Designing a minibinder against a Sphingobium DUF192 protein

The target is a DUF192 domain-containing protein from Sphingobium. Its site combines a hydrophobic N-terminal helix, an exposed strand edge and the neighboring loops. The binder has 69 residues, with a short strand and a loop between its second and third helices. Every structure and binding effect described here is a computational prediction, not a measurement.

Target sequence: MRILPLLPLAAALALSACKATPPPQNEGADAGGNSAGAVVTTSVPLRITTTGGIQTLSMELAITEEEQEKGLMNRPPLPQGRGMLFPFSLPHIASFWMKNTPAPLDLLFVRPDGTVAAVLHGKPNDLTPLSAGEPVSAVVEIGAGEAERMGIAPKDRIEWGDCSGGRRQPGDPLNPFAFCPAG

Starting binder: GVEEEFLEFLESLSGEEREEFLEFFRENLSSFSFPGFEFAETEEEKEIFEKHIFKIMKDRFLEMLKRRQ

At the start, binder residues 31 to 33 pair with the target's edge at Ile93 and Ser95, and the following loop lies near target Glu69, Trp97 and Lys99. Each variant is compared with the parent sequence, the best design so far.

1. What is the predicted consequence of combining S31I, F32W and S33M? Reduced binding. On and beside the binder's strand, Ile31 and Trp32 rest against target Ile93, but hydrogen bonds are lost: the backbone bond from 31 to Ile93, and those from 33 to target His92 and Ser95. The binder shifts, suggesting that added bulk does not compensate for weaker strand pairing.

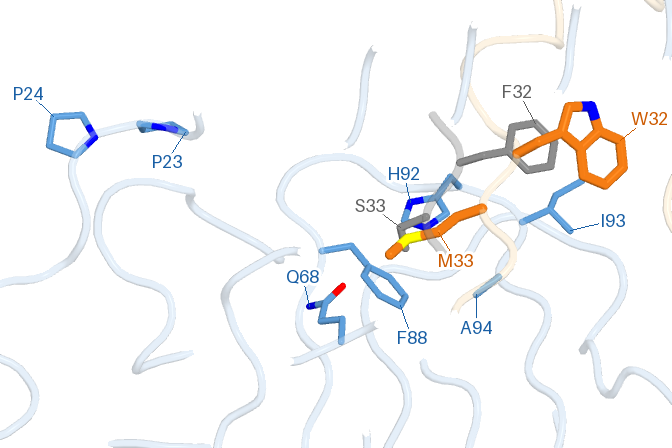
S33M and F32W near target His92 and Ile93, with old side chains gray, new ones orange and target residues blue. Dashes in these pictures mark polar contacts in a single prediction; the text counts only contacts that most of the models share.

2. What do S33K and F39L do to predicted binding? They enhance it, and both enter the parent sequence. Binder Lys33 gives up serine's hydrogen bond to target His92, but keeps the strand pairing and reaches target Phe88. In the loop, Leu39 loses phenylalanine's contact with target Lys70 and gains a backbone hydrogen bond to Lys99. Either substitution could be responsible.

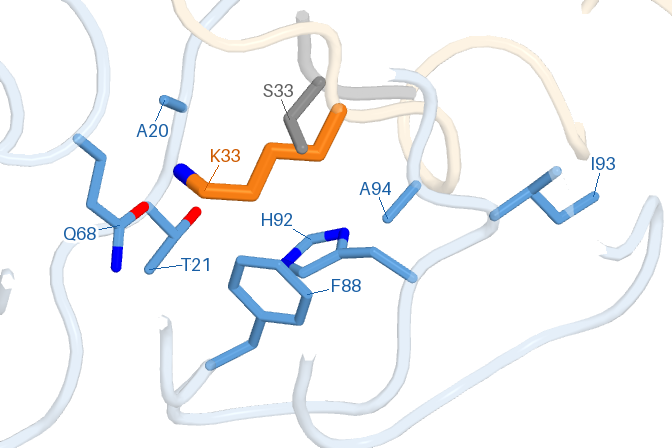
S33K beside target Phe88, His92 and Ile93.

3. Do L39M and I56V undermine the parent sequence? Yes, predicted binding falls. Binder Met39 still meets target Met73 but leaves Glu69. In the third helix, the smaller Val56 only grazes target Ile93 and loses Gly133. Thinner packing at either position may explain the decline.

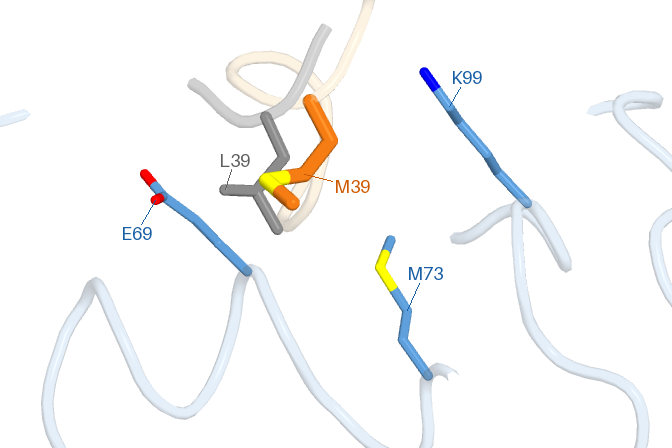
L39M with target Glu69, Met73 and Lys99.

4. Is the I53F variant expected to bind more tightly or more loosely? Neither; it binds about as well in the model. Neither isoleucine nor phenylalanine at this third-helix position holds a lasting contact with the target, so the ring apparently has little to offer. The parent sequence stands.

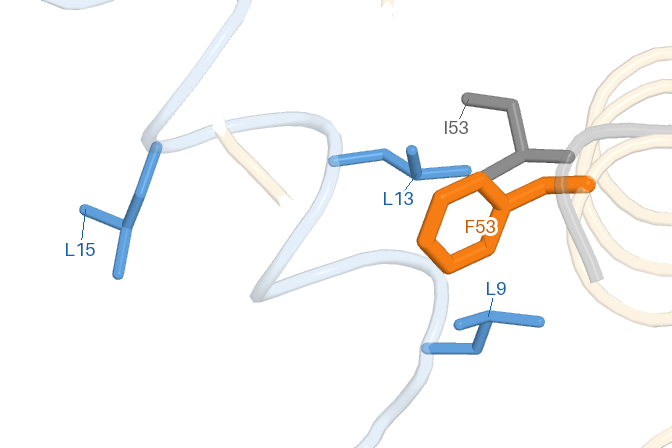
I53F near target Leu9, Leu13 and Leu15.

5. Is A40P a predicted improvement or a regression? A large regression. Binder Ala40 only brushes target Trp97 and Lys99, and proline loses even that. The pose moves, and binder Phe34 leaves target Phe96 and Pro129. Proline's constrained backbone probably distorts the loop, spreading the cost beyond its own position.

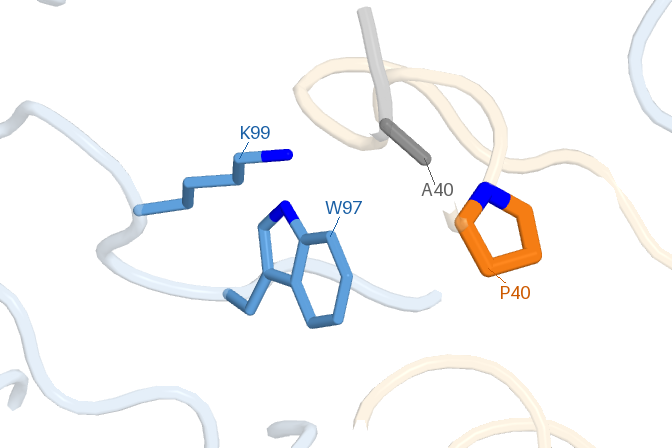
A40P beside target Trp97 and Lys99.

6. Should K33P be prioritized for making? No; predicted binding falls sharply, and the variant cannot be placed reliably on the target. Binder Lys33 has backbone hydrogen bonds to target Ile93 and Ser95. Proline lacks an amide hydrogen to donate, so it likely breaks this pairing.

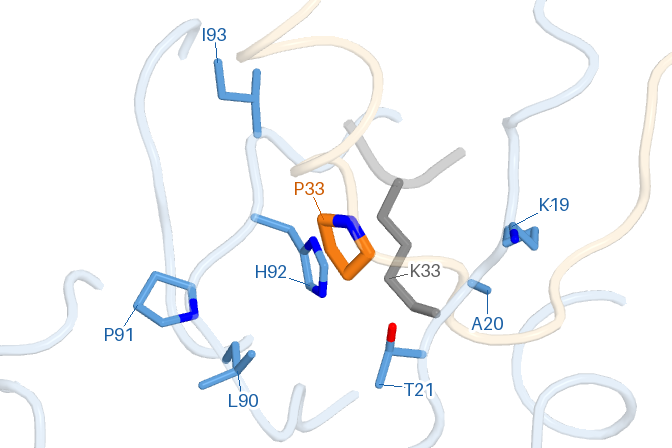
K33P laid onto the earlier design's pose, near target His92 and Ile93.

7. How does predicted binding respond to F37H with E38G? It strengthens, and both are carried forward. Binder Phe37 has no stable partner, whereas His37 settles among target Gly71, Met73 and Phe96, hydrogen bonding to Thr101, Glu141 and the backbones of Leu72 and Trp97. Gly38 removes an acid near target Glu69 and makes backbone bonds to Glu69 and Trp97. Its flexibility may help histidine enter this polar pocket.

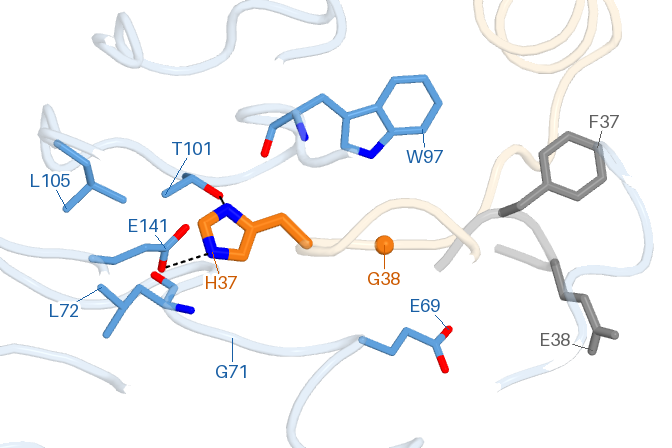
F37H and E38G, with the old binder laid onto the new pose, among target Glu69, Trp97, Thr101 and Glu141.

8. What does E45D do to binding in the model? It impairs it. In the binder's third helix, Glu45 lies against target Trp97 and Lys99 and forms a salt bridge with the lysine. Aspartate keeps the bridge and the Trp97 contact but loses the packing against Lys99, suggesting that length matters as well as charge.

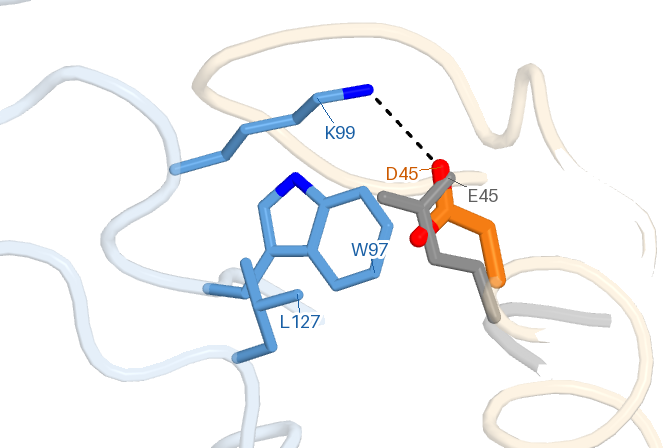
E45D with target Trp97 and Lys99.

9. Does H37D undermine what the parent sequence does well? Yes, predicted binding drops steeply. Binder Asp37 retains some bonds to the target backbone, but loses histidine's hydrogen bonds to target Thr101 and Glu141 and most of its packing. It also brings a negative charge close to Glu141, so repulsion probably compounds the poor fit.

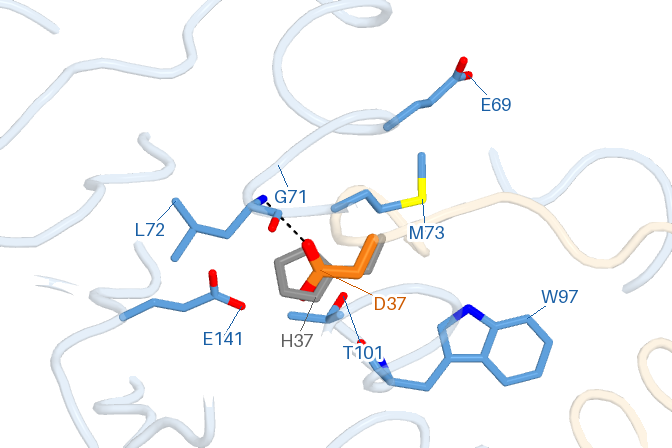
H37D among target Met73, Thr101 and Glu141.

10. Would K33R with A40G bind more tightly or more loosely? More loosely, by prediction. Binder Arg33 stays against target His92 but loses lysine's contact with Phe88. Gly40, lacking alanine's methyl group, scarcely reaches target Trp97 and may loosen the loop. Their separate costs are unknown.

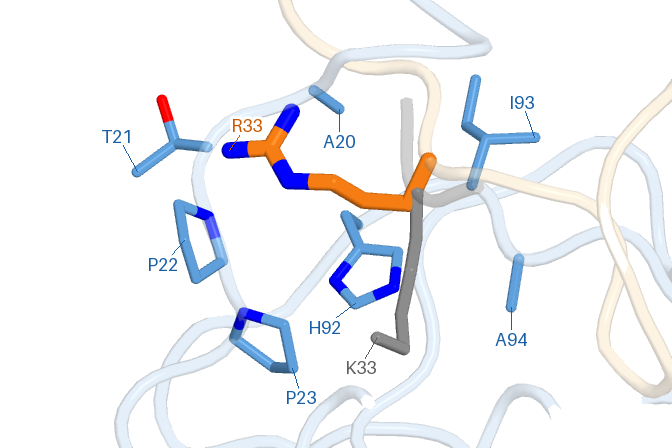
K33R near target His92, Ile93 and Ala94.

11. Is E50Q a computed improvement or a regression? Neither; it performs on par and is not retained. Glutamate and glutamine at this position in the binder's third helix both touch target Leu13, so the charge seems unimportant.

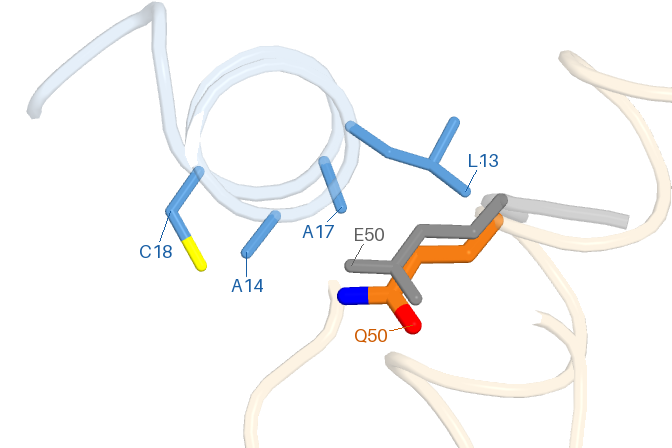
E50Q near target Leu13, Ala14 and Ala17.

12. Does E45W with I53K deserve priority? No; predicted binding is much weaker, with no dependable placement on the target. Tryptophan cannot form binder Glu45's salt bridge to target Lys99, and Lys53 puts a charge where isoleucine now meets target Ala17. Either change could plausibly disrupt the interface.

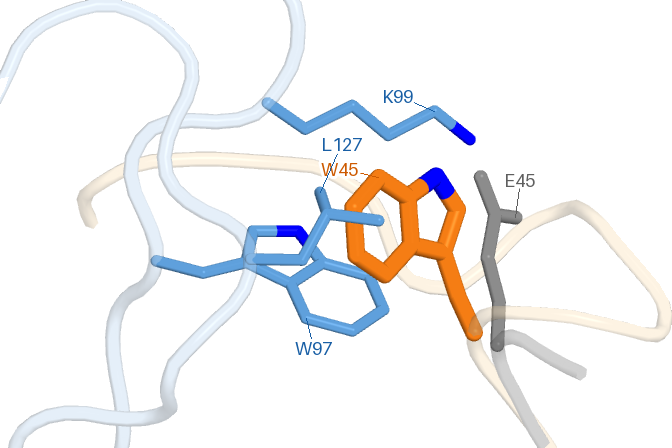
E45W laid onto the earlier design's pose, beside target Trp97 and Lys99.

13. What consequence is predicted for L7E with E50A? Essentially unaltered binding, so the parent sequence stays. Position 7, in the binder's first helix, only skims the target before and after. Binder Ala50 trades glutamate's contact with target Leu13 for one with Cys18. Both positions appear tolerant.

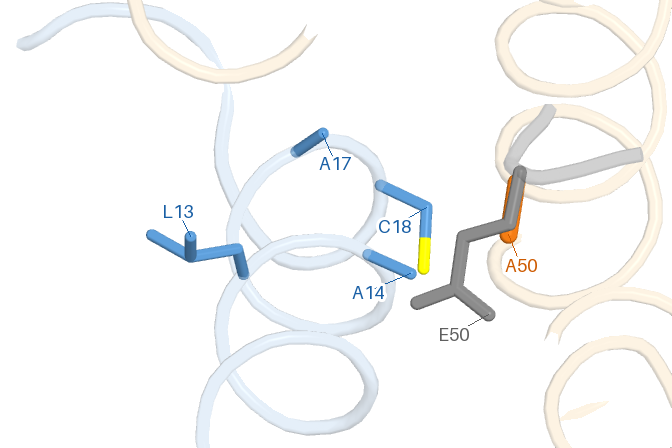
E50A near target Leu13 and Cys18.

14. What does S31L do to computed binding? It enhances it, and joins the parent sequence. At the end of the binder's second helix, leucine keeps serine's backbone bond to target Ile93, packs against that residue and adds a backbone hydrogen bond to target His92. Hydrophobic cover with the pairing intact probably explains the gain. Ile31, tried alongside other substitutions in variant 1, does not preserve that pairing.

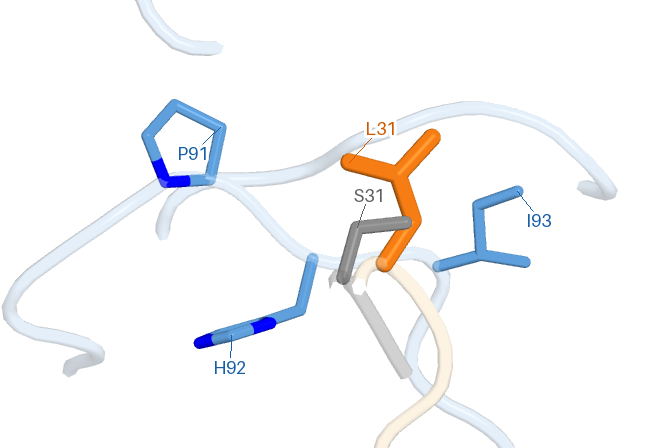
S31L beside target Pro91, His92 and Ile93.

15. Do H52L and R60V undermine the parent sequence? Yes, predicted binding weakens. Both lie in the binder's third helix. Leu52 still touches target Pro129 but cannot make histidine's hydrogen bond to Ser95, while the short Val60 loses arginine's contact with target Ile93. Either loss could account for the result.

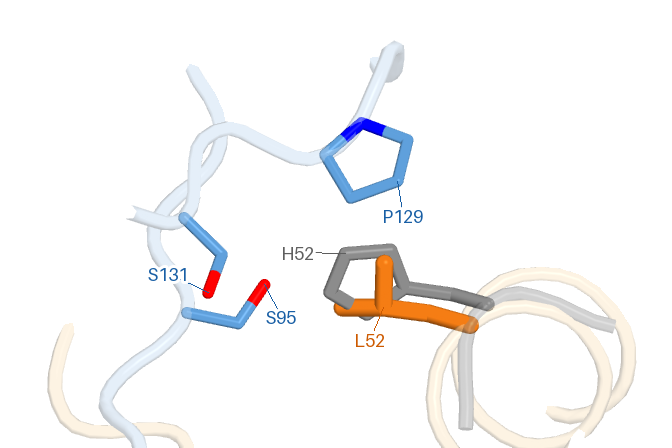
H52L with target Ser95, Pro129 and Ser131.

16. Is L10W with K33P expected to bind more tightly or more loosely? More loosely. In the binder's first helix, Trp10 just reaches target Leu6, where leucine has no lasting contact. Binder Pro33 still touches target His92 but loses Phe88 and both backbone bonds, to Ile93 and Ser95. This supports the reading of variant 6, though the contacts do not explain why the decline is milder here.

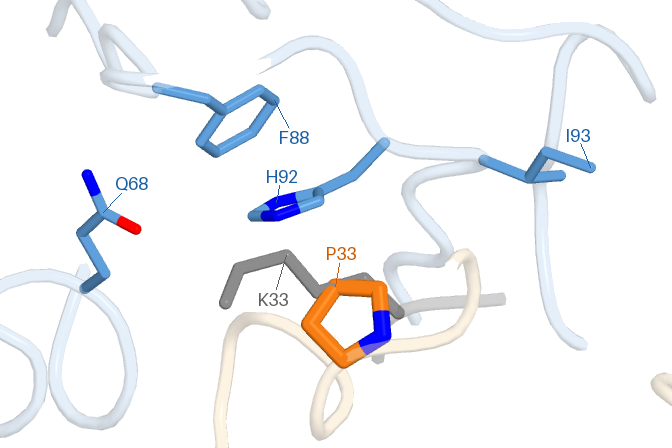
K33P near target Phe88, His92 and Ile93.

17. Is H37F with E50M a predicted improvement or a regression? A regression. Binder Phe37 abandons the pocket at target Thr101 and Glu141 and merely grazes Ala17, while binder Met50 gains contact with target Leu13. Since position 50 tolerates other substitutions, the loss of histidine's hydrogen bonds is the likelier cause.

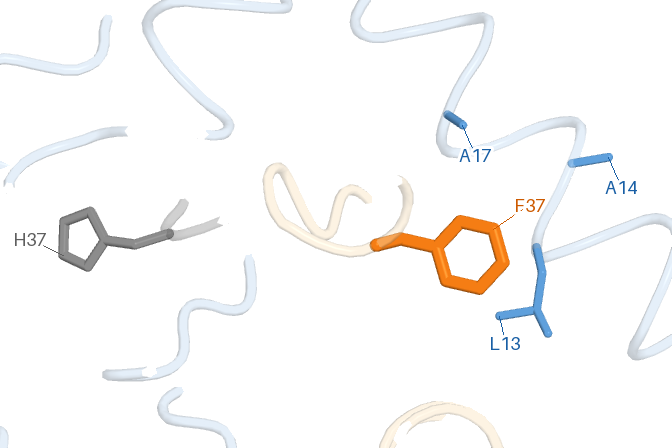
H37F, with the old binder laid onto the new pose, near target Leu13, Ala14 and Ala17.

18. Should P35I, F49V and E50A together be prioritized? Yes; predicted binding rises, and all three are kept. Binder Ile35 retains proline's packing against target Gln68, Phe88, Ala94 and Phe96, but its backbone bonds to Ser95 instead of Glu69, perhaps extending the strand pairing. In the third helix, Val49 keeps target Trp97 and loses Cys18, while Ala50 meets Leu13. Binder Phe34 also regains target Phe96, Trp97 and Pro129. No single substitution can take the credit.

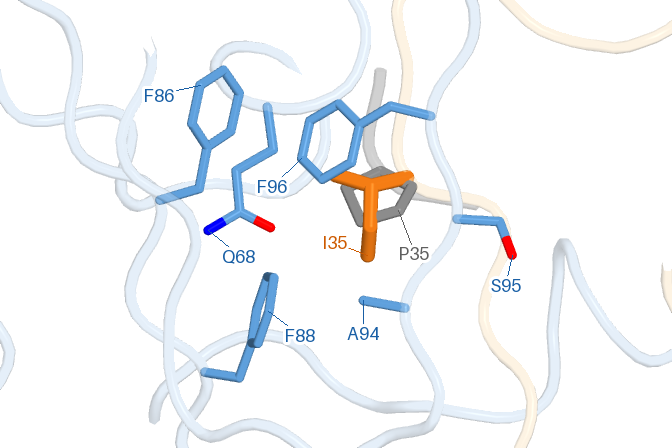
P35I among target Gln68, Phe88, Ser95 and Phe96.

Variant 18 is the best design overall, with a confidently modelled interface and predicted binding far better than at the start. It carries S31L, S33K, P35I, F37H, E38G, F39L, F49V and E50A.

Final binder: GVEEEFLEFLESLSGEEREEFLEFFRENLSLFKFIGHGLAETEEEKEIVAKHIFKIMKDRFLEMLKRRQ

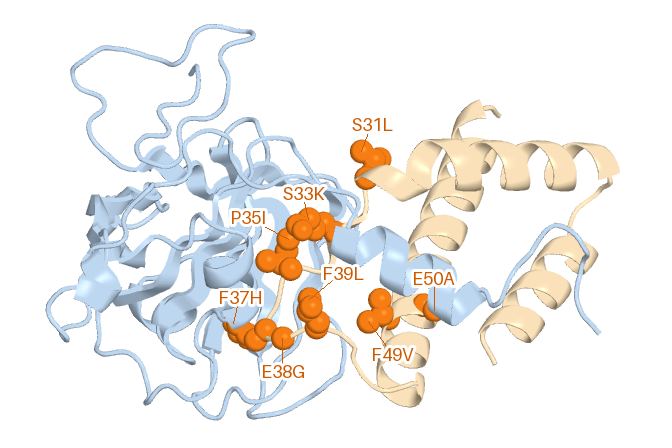
The final complex, with the target pale blue, the binder pale orange and side chains that differ from the start as orange spheres.

The predictions favor a binder whose residues 31 to 37 pair their backbone with target Ile93, Ser95 and Trp97. Along this stretch they favor leucine at 31, lysine at 33 and hydrophobic packing from Phe34 and Ile35. Binder His37, followed by a flexible Gly38, suits the pocket at target Thr101 and Glu141, where a ring able to hydrogen bond fares better than an acid or a purely hydrophobic ring.

Around that core, the predictions favor keeping binder Leu39 and Ala40 in the loop, a full-length glutamate at 45 for target Lys99, histidine at 52 for target Ser95, and Ile56 and Arg60 against target Ile93, although several of these are tested only in pairs. Binder positions 7 and 50 seem permissive. The substitutions to avoid are proline at 33 or 40, aspartate at 37 and any that shorten or remove the acid at 45.